Editing a nanobody against YabP

A phenylalanine sits near the end of the chain of sporulation protein YabP, from Eubacteriales, its aromatic ring projecting from a short helix that mixes greasy and basic side chains. This protein is our target, and the binder is a 117-residue nanobody. All structures and outcomes here are computational predictions; none comes from an assay.

Target sequence: MEEKVKKPHSLQLENRNGLKMTGVTDVEAFDEECVTVYTDYGCLSISGSALHIDELNIKNGVLQISGEVSALVYSSKKSKEKGFLKRVFGA

Starting nanobody: QVQLVESGGGLVQAGDSLRLSCAASGRTESILALGWFRQAPGKERERVASILWLSDRTDYADSVKGRFTISRDNAKRTLYLQMNTLKPEDTAVYYCAARDLSRGLYWGQGTQVTVSS

Predicted complex (target, then binder):
Amino acid sequence: MEEKVKKPHSLQLENRNGLKMTGVTDVEAFDEECVTVYTDYGCLSISGSALHIDELNIKNGVLQISGEVSALVYSSKKSKEKGFLKRVFGA
Amino acid sequence: QVQLVESGGGLVQAGDSLRLSCAASGRTESILALGWFRQAPGKERERVASILWLSDRTDYADSVKGRFTISRDNAKRTLYLQMNTLKPEDTAVYYCAARDLSRGLYWGQGTQVTVSS
Repeated sequence: MEEKVKKPHSLQLENRNGLKMTGVTDVEAFDEECVTVYTDYGCLSISGSALHIDELNIKNGVLQISGEVSALVYSSKKSKEKGFLKRVFGA
Repeated sequence: QVQLVESGGGLVQAGDSLRLSCAASGRTESILALGWFRQAPGKERERVASILWLSDRTDYADSVKGRFTISRDNAKRTLYLQMNTLKPEDTAVYYCAARDLSRGLYWGQGTQVTVSS
């Protein structure tokens, strides 16, 4: 199996209310309290309040979030939830 | 605000194929997911297929698995639904939908697909 080059990933949090990231490969979970992001270096859970996506640059996987950030937690084993796409258009 | 416009519907015979398009405009940068829904006369609107904006993760209703394929072209801001081996029970108005990360849910106007025996 060929090993693919990992997309570089970085994040910068300013004043706990502006979060900028690169290397984002997928986004899951959405509400104002939690955003889950995938990178080649793991799954990142972003917890907070009044979270909003300010900008998304699909070309480079660049993501900017505003709102109050209370936690950033990386996990290496979180499987992407199969049921997410069934529920994303519901309540 | 996101605007969605469907096209490609029509009248076809059972066994035929048809490709639907959905053009997205406005603030598409915050779209999380796109999907196709359909509503037959006298029935509730049902989800047909979904896709994430940033990845190729997809999900399909059991009734269309293996026959329908959802895809997107992010450069053209366009969502597609390839419908193969169409059956009369696929007759419905097909709607494009978008969910953004800020709670927005947007619908297109719908395009009619009619499959005759």

Residues are numbered sequentially along each chain, without an antibody numbering scheme. Each step edits the parent, the best design so far, within its three binding loops, CDR1 to CDR3.

The first step makes S30F and G35T in CDR1, and the predicted effect is weaker binding. Both add bulk, but neither the start nor the variant settles into a reliable pose, so contacts cannot say why.

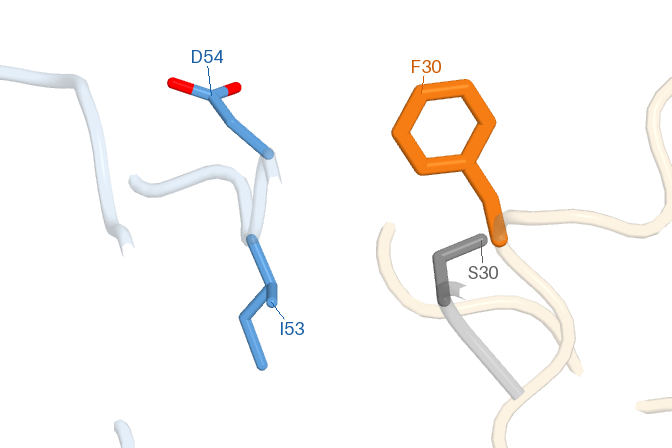
S30F near target I53 and D54, with the old side chain gray, the new one orange and target residues blue. The close-ups each come from a single predicted structure, whose polar contacts are dashed; the text goes by what most predictions agree on, which may be fewer bonds.

With W53Y, R57Y and D59Q in CDR2, binding is expected to decrease. The loop gives up two charges and trades one aromatic ring for a smaller one, and its placement stays uncertain.

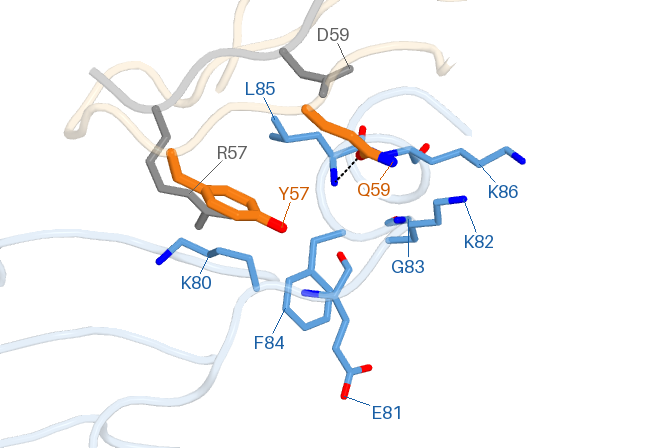
R57Y and D59Q beside target K80 through K86.

The model estimates that G35S in CDR1 with R57M in CDR2 diminishes binding. Methionine keeps much of arginine's length without its charge, but there is no dependable interface in which to judge that.

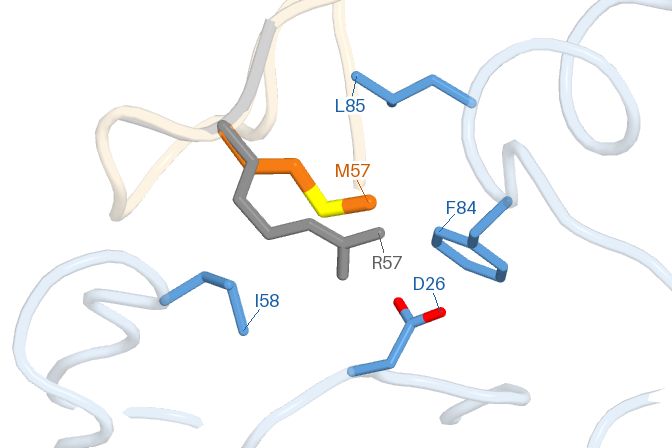
R57M near target D26, I58, F84 and L85, with the parent laid onto the variant's pose.

The predicted effect of S55T in CDR2 and R99Q in CDR3 is weaker binding. One adds a methyl group and the other removes a positive charge; the pose remains unresolved.

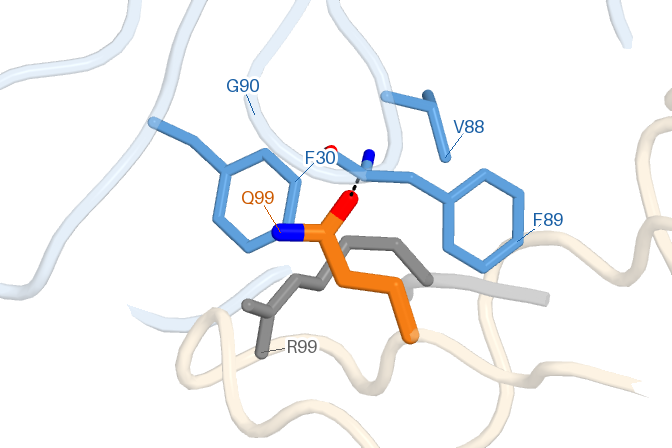
R99Q near target F30, V88, F89 and G90.

With L32S in CDR1 and A98D in CDR3, binding is expected to fall. Both replace hydrocarbon with polar groups, though no trustworthy contacts link this to the result.

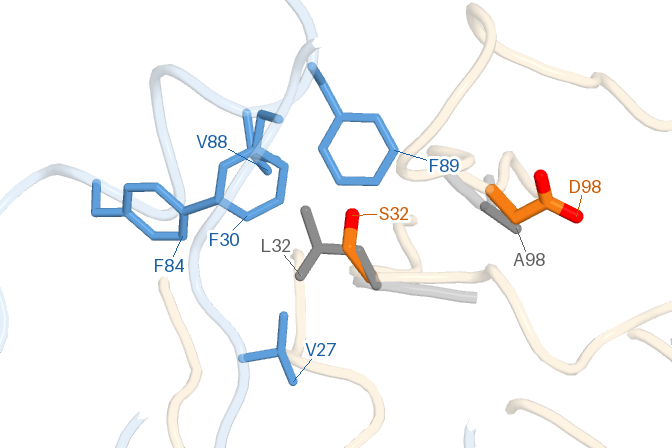
L32S and A98D with target V27, F30, F84, V88 and F89.

The model estimates that L34F, I51K and R99Y, one in each loop, reduce binding. Two new rings and a relocated charge leave the nanobody still without a clear position, and the start remains the parent.

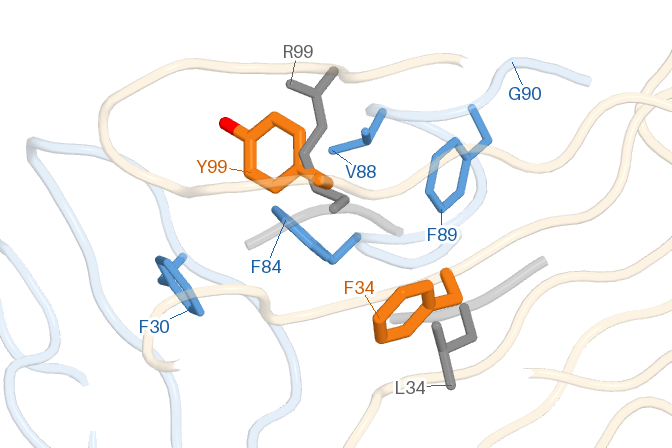
R99Y and L34F with target F30, F84, V88, F89 and G90.

The predicted effect of L52S in CDR2 and L101Y in CDR3 is stronger binding. A credible pose now appears. Binder Y101 rests against target I53 and L56, while the small S52 only grazes target D26 and L85. A broad ring plausibly suits those hydrophobic side chains, and serine may suit the aspartate better than leucine does, but the credit cannot be divided. Both edits carry forward.

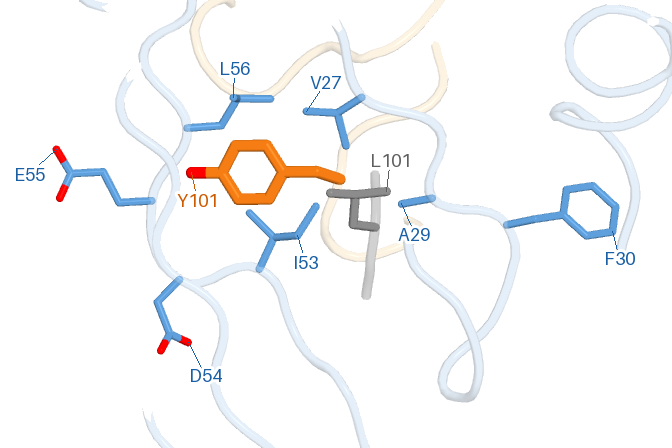
L101Y with target F30, I53, E55 and L56.

With L54M and T58S in CDR2, binding is expected to decrease. Binder L54 lies against target V27, L56 and I58. Methionine keeps the last two but exchanges V27 for V24, T25 and D26. Position 58 just brushes target L85 either way. Elsewhere, binder L32 and R103 reach target F30, and Y101 reaches target E55, so more contacts need not mean a better design. Branched leucine may simply fit this patch better.

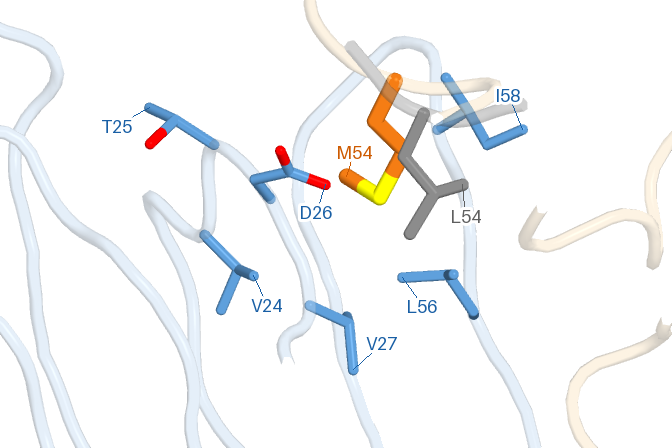
L54M with target V24 through V27, L56 and I58.

The model estimates that D59N in CDR2 with S102G in CDR3 sharply diminishes binding. The pose becomes unreliable. In the parent, binder D59 leans on target L85 and K86 and forms a salt bridge with the lysine, which neutral asparagine cannot do. Binder S102 only skims target H52 and I53, but glycine could loosen its loop. Either edit might be responsible.

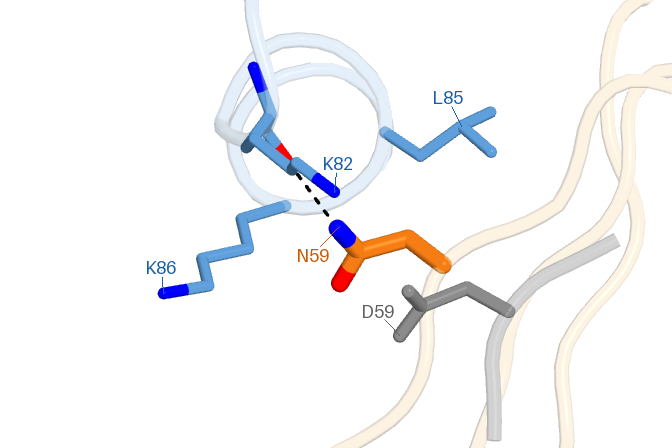
D59N with target K82, L85 and K86.

The predicted effect of I51V and L54M in CDR2 is weaker binding. The shorter V51 loses isoleucine's faint touch on target L85. This time methionine keeps all of leucine's partners and adds target V24 and D26, while binder A33 picks up target F89. The contacts alone do not explain the decline.

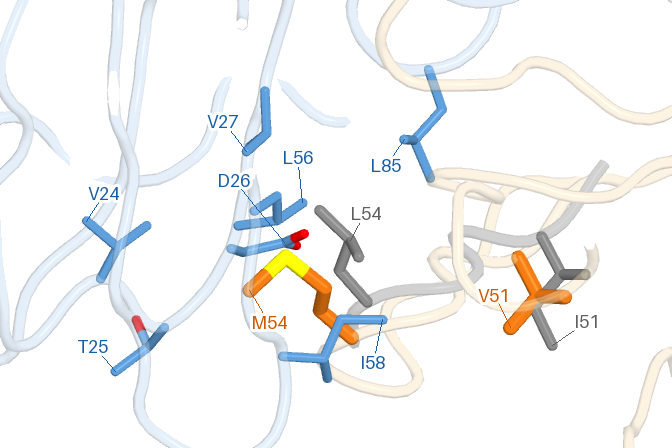
L54M and I51V with target V24, D26, V27, L56, I58 and L85.

With A33V, S50A and R99K, spread over all three loops, binding is expected to increase. Alanine at 33 touches only target V88, whereas valine also reaches F84 and F89. Position 50 gives up a hydrogen bond to the backbone of target L85, keeps its packing there and adds F84 and F89. Lysine at 99 retains arginine's hydrogen bond to the target V88 backbone, drops the one to G90, and shifts its packing from V88 and F89 to F30.

Nearby, binder R47 gains target L85 and F89, and R57 gains F84, while D59 loses its packing and salt bridge with target K86. Fuller hydrophobic coverage of the helix seems to outweigh the lost polar contacts, although no edit is isolated. All three join the parent.

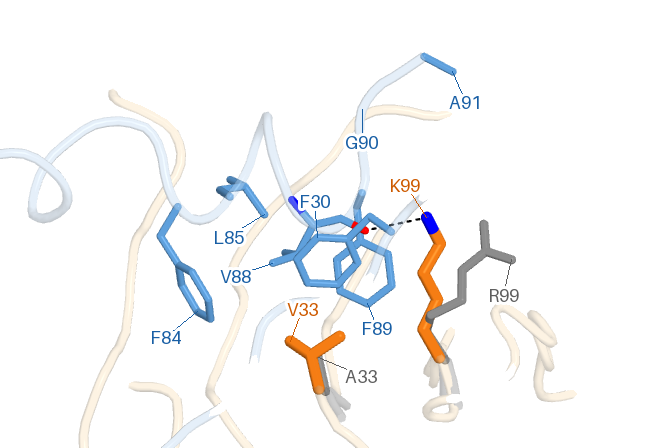
R99K and A33V with target F30, F84, L85, V88 and F89.

The next step applies I51V and L54M to this new parent, and the model estimates much diminished binding. Position 51 grazes target F84 before and after. Methionine keeps target D26 and I58 and adds T25 and L56, but loses V27. Binder L32 gains target L56, Y101 gains E55, and D59 hydrogen-bonds to the G83 backbone. Methionine at 54 is common to this step and two earlier setbacks, which casts suspicion on it, though it never appears alone.

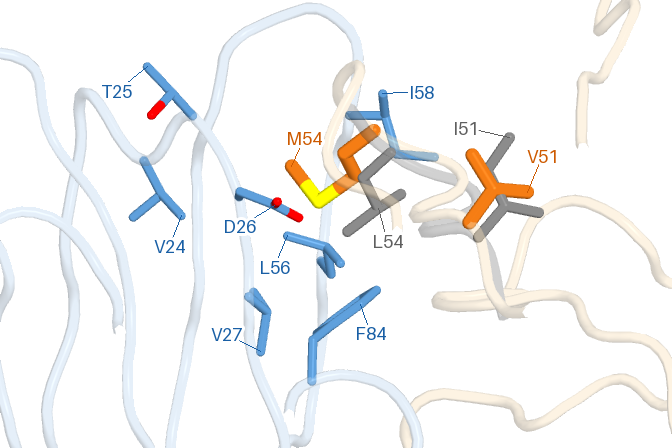
L54M and I51V with target T25, D26, V27, L56, I58 and F84.

The predicted effect of I31L in CDR1 and S102Y in CDR3 is stronger binding. Neither position holds a lasting contact with the target, before or after. The one gain is binder V33 meeting target F30, so the benefit may be indirect, perhaps through loop shape. Both edits are kept.

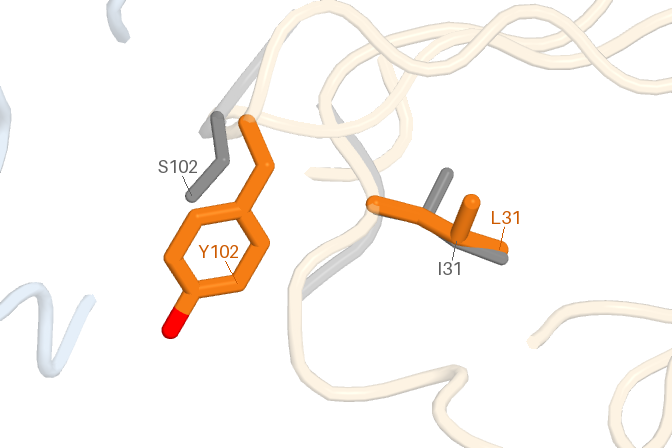
I31L and S102Y, with no target residue close enough to draw.

With R57Y in CDR2 and Y101R in CDR3, binding is expected to drop steeply. No reliable pose survives. In the parent, binder R57 forms salt bridges with target D26 and E28, hydrogen-bonds to Y38 and lies against Y38 and F84, despite the like charge of target R87 nearby. Tyrosine cannot supply those salt bridges. Meanwhile, arginine at 101 puts a charge where a ring covered target I53 and L56. Both changes plausibly hurt.

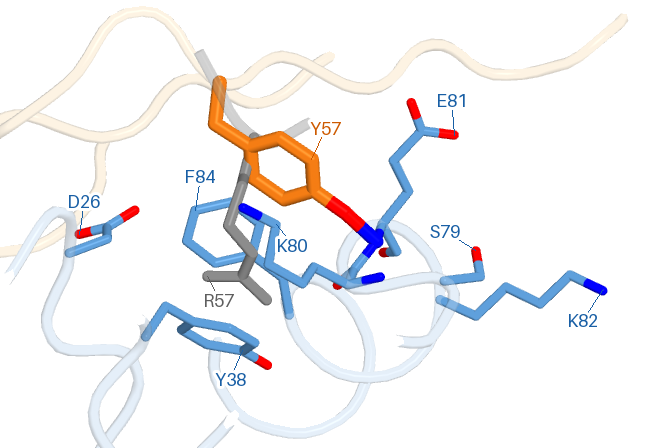
R57Y with target D26, Y38 and F84.

The model estimates that L32I in CDR1, with L54K and R57Q in CDR2, greatly diminishes binding. The pose again turns uncertain. Binder L32 sits against target A29 and F30, where isoleucine's different branching may fit poorly. Lysine at 54 brings a charge to the greasy target V27, L56 and I58, albeit beside D26, and glutamine at 57 removes the charge that pairs with target D26 and E28.

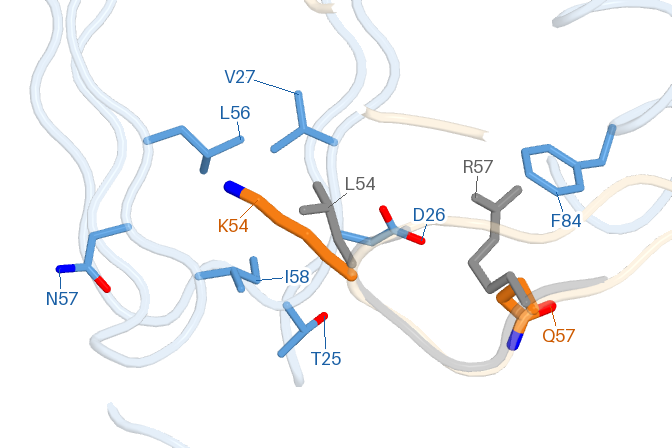
R57Q and L54K with target D26, V27, L56, I58 and F84, the variant laid onto the parent's pose.

The predicted effect of V33A in CDR1, with A50S and L54Y in CDR2, is far weaker binding. Here too the placement is lost. The first two edits restore starting residues, shrinking the side chain against target F30, F84, V88 and F89 and returning a hydroxyl beside F84, L85 and F89. An earlier parent holds a pose with both, so a tyrosine too bulky for leucine's spot is a reasonable, unproven suspect.

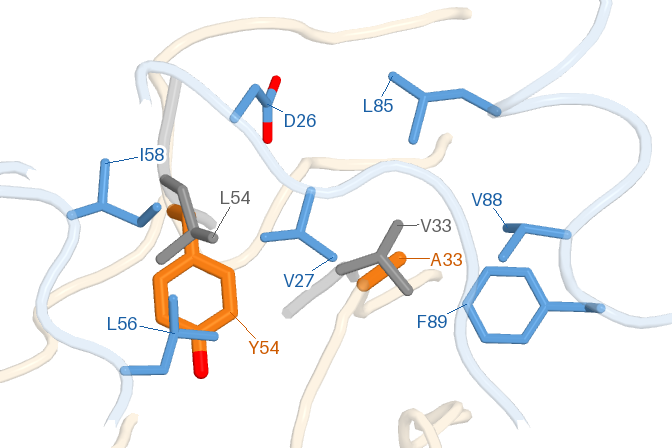
L54Y and V33A with target D26, V27, L56, I58, V88 and F89.

The best design overall carries I31L, A33V, S50A, L52S, R99K, L101Y and S102Y. It has a confidently modelled interface and is predicted to bind far better than the start.

Final nanobody: QVQLVESGGGLVQAGDSLRLSCAASGRTESLLVLGWFRQAPGKERERVAAISWLSDRTDYADSVKGRFTISRDNAKRTLYLQMNTLKPEDTAVYYCAAKDYYRGLYWGQGTQVTVSS

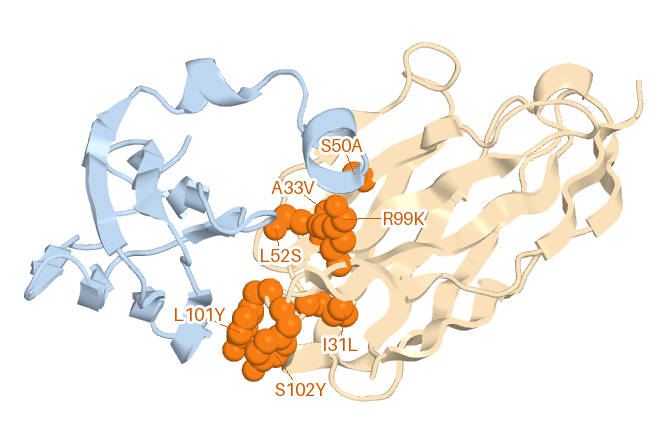
The final complex, with the target pale blue, the binder pale orange and side chains that differ from the start as orange spheres.

For this target, the predictions favor hydrophobic cover over F30 and the helix residues F84, L85, V88 and F89. Compact V33 and A50 in the binder supply it, helped by L32, A97, L105 and framework F37 and R47. Binder K99 adds packing and a hydrogen bond to the target V88 backbone, and D59 hydrogen-bonds to the backbone of target F84 and L85. Over target V27, I53, L56 and I58, the preferred pair is leucine at binder 54 and tyrosine at 101.

The acidic parts of the target call for polar partners: binder S52 and S55 for hydrogen bonds to D26, R57 for salt bridges with D26 and E28, and R103 for one with E32. With the caution that every edit comes in company, the predictions argue against methionine, lysine or tyrosine at binder 54, removing the charge at 57 or 59, and putting arginine at 101.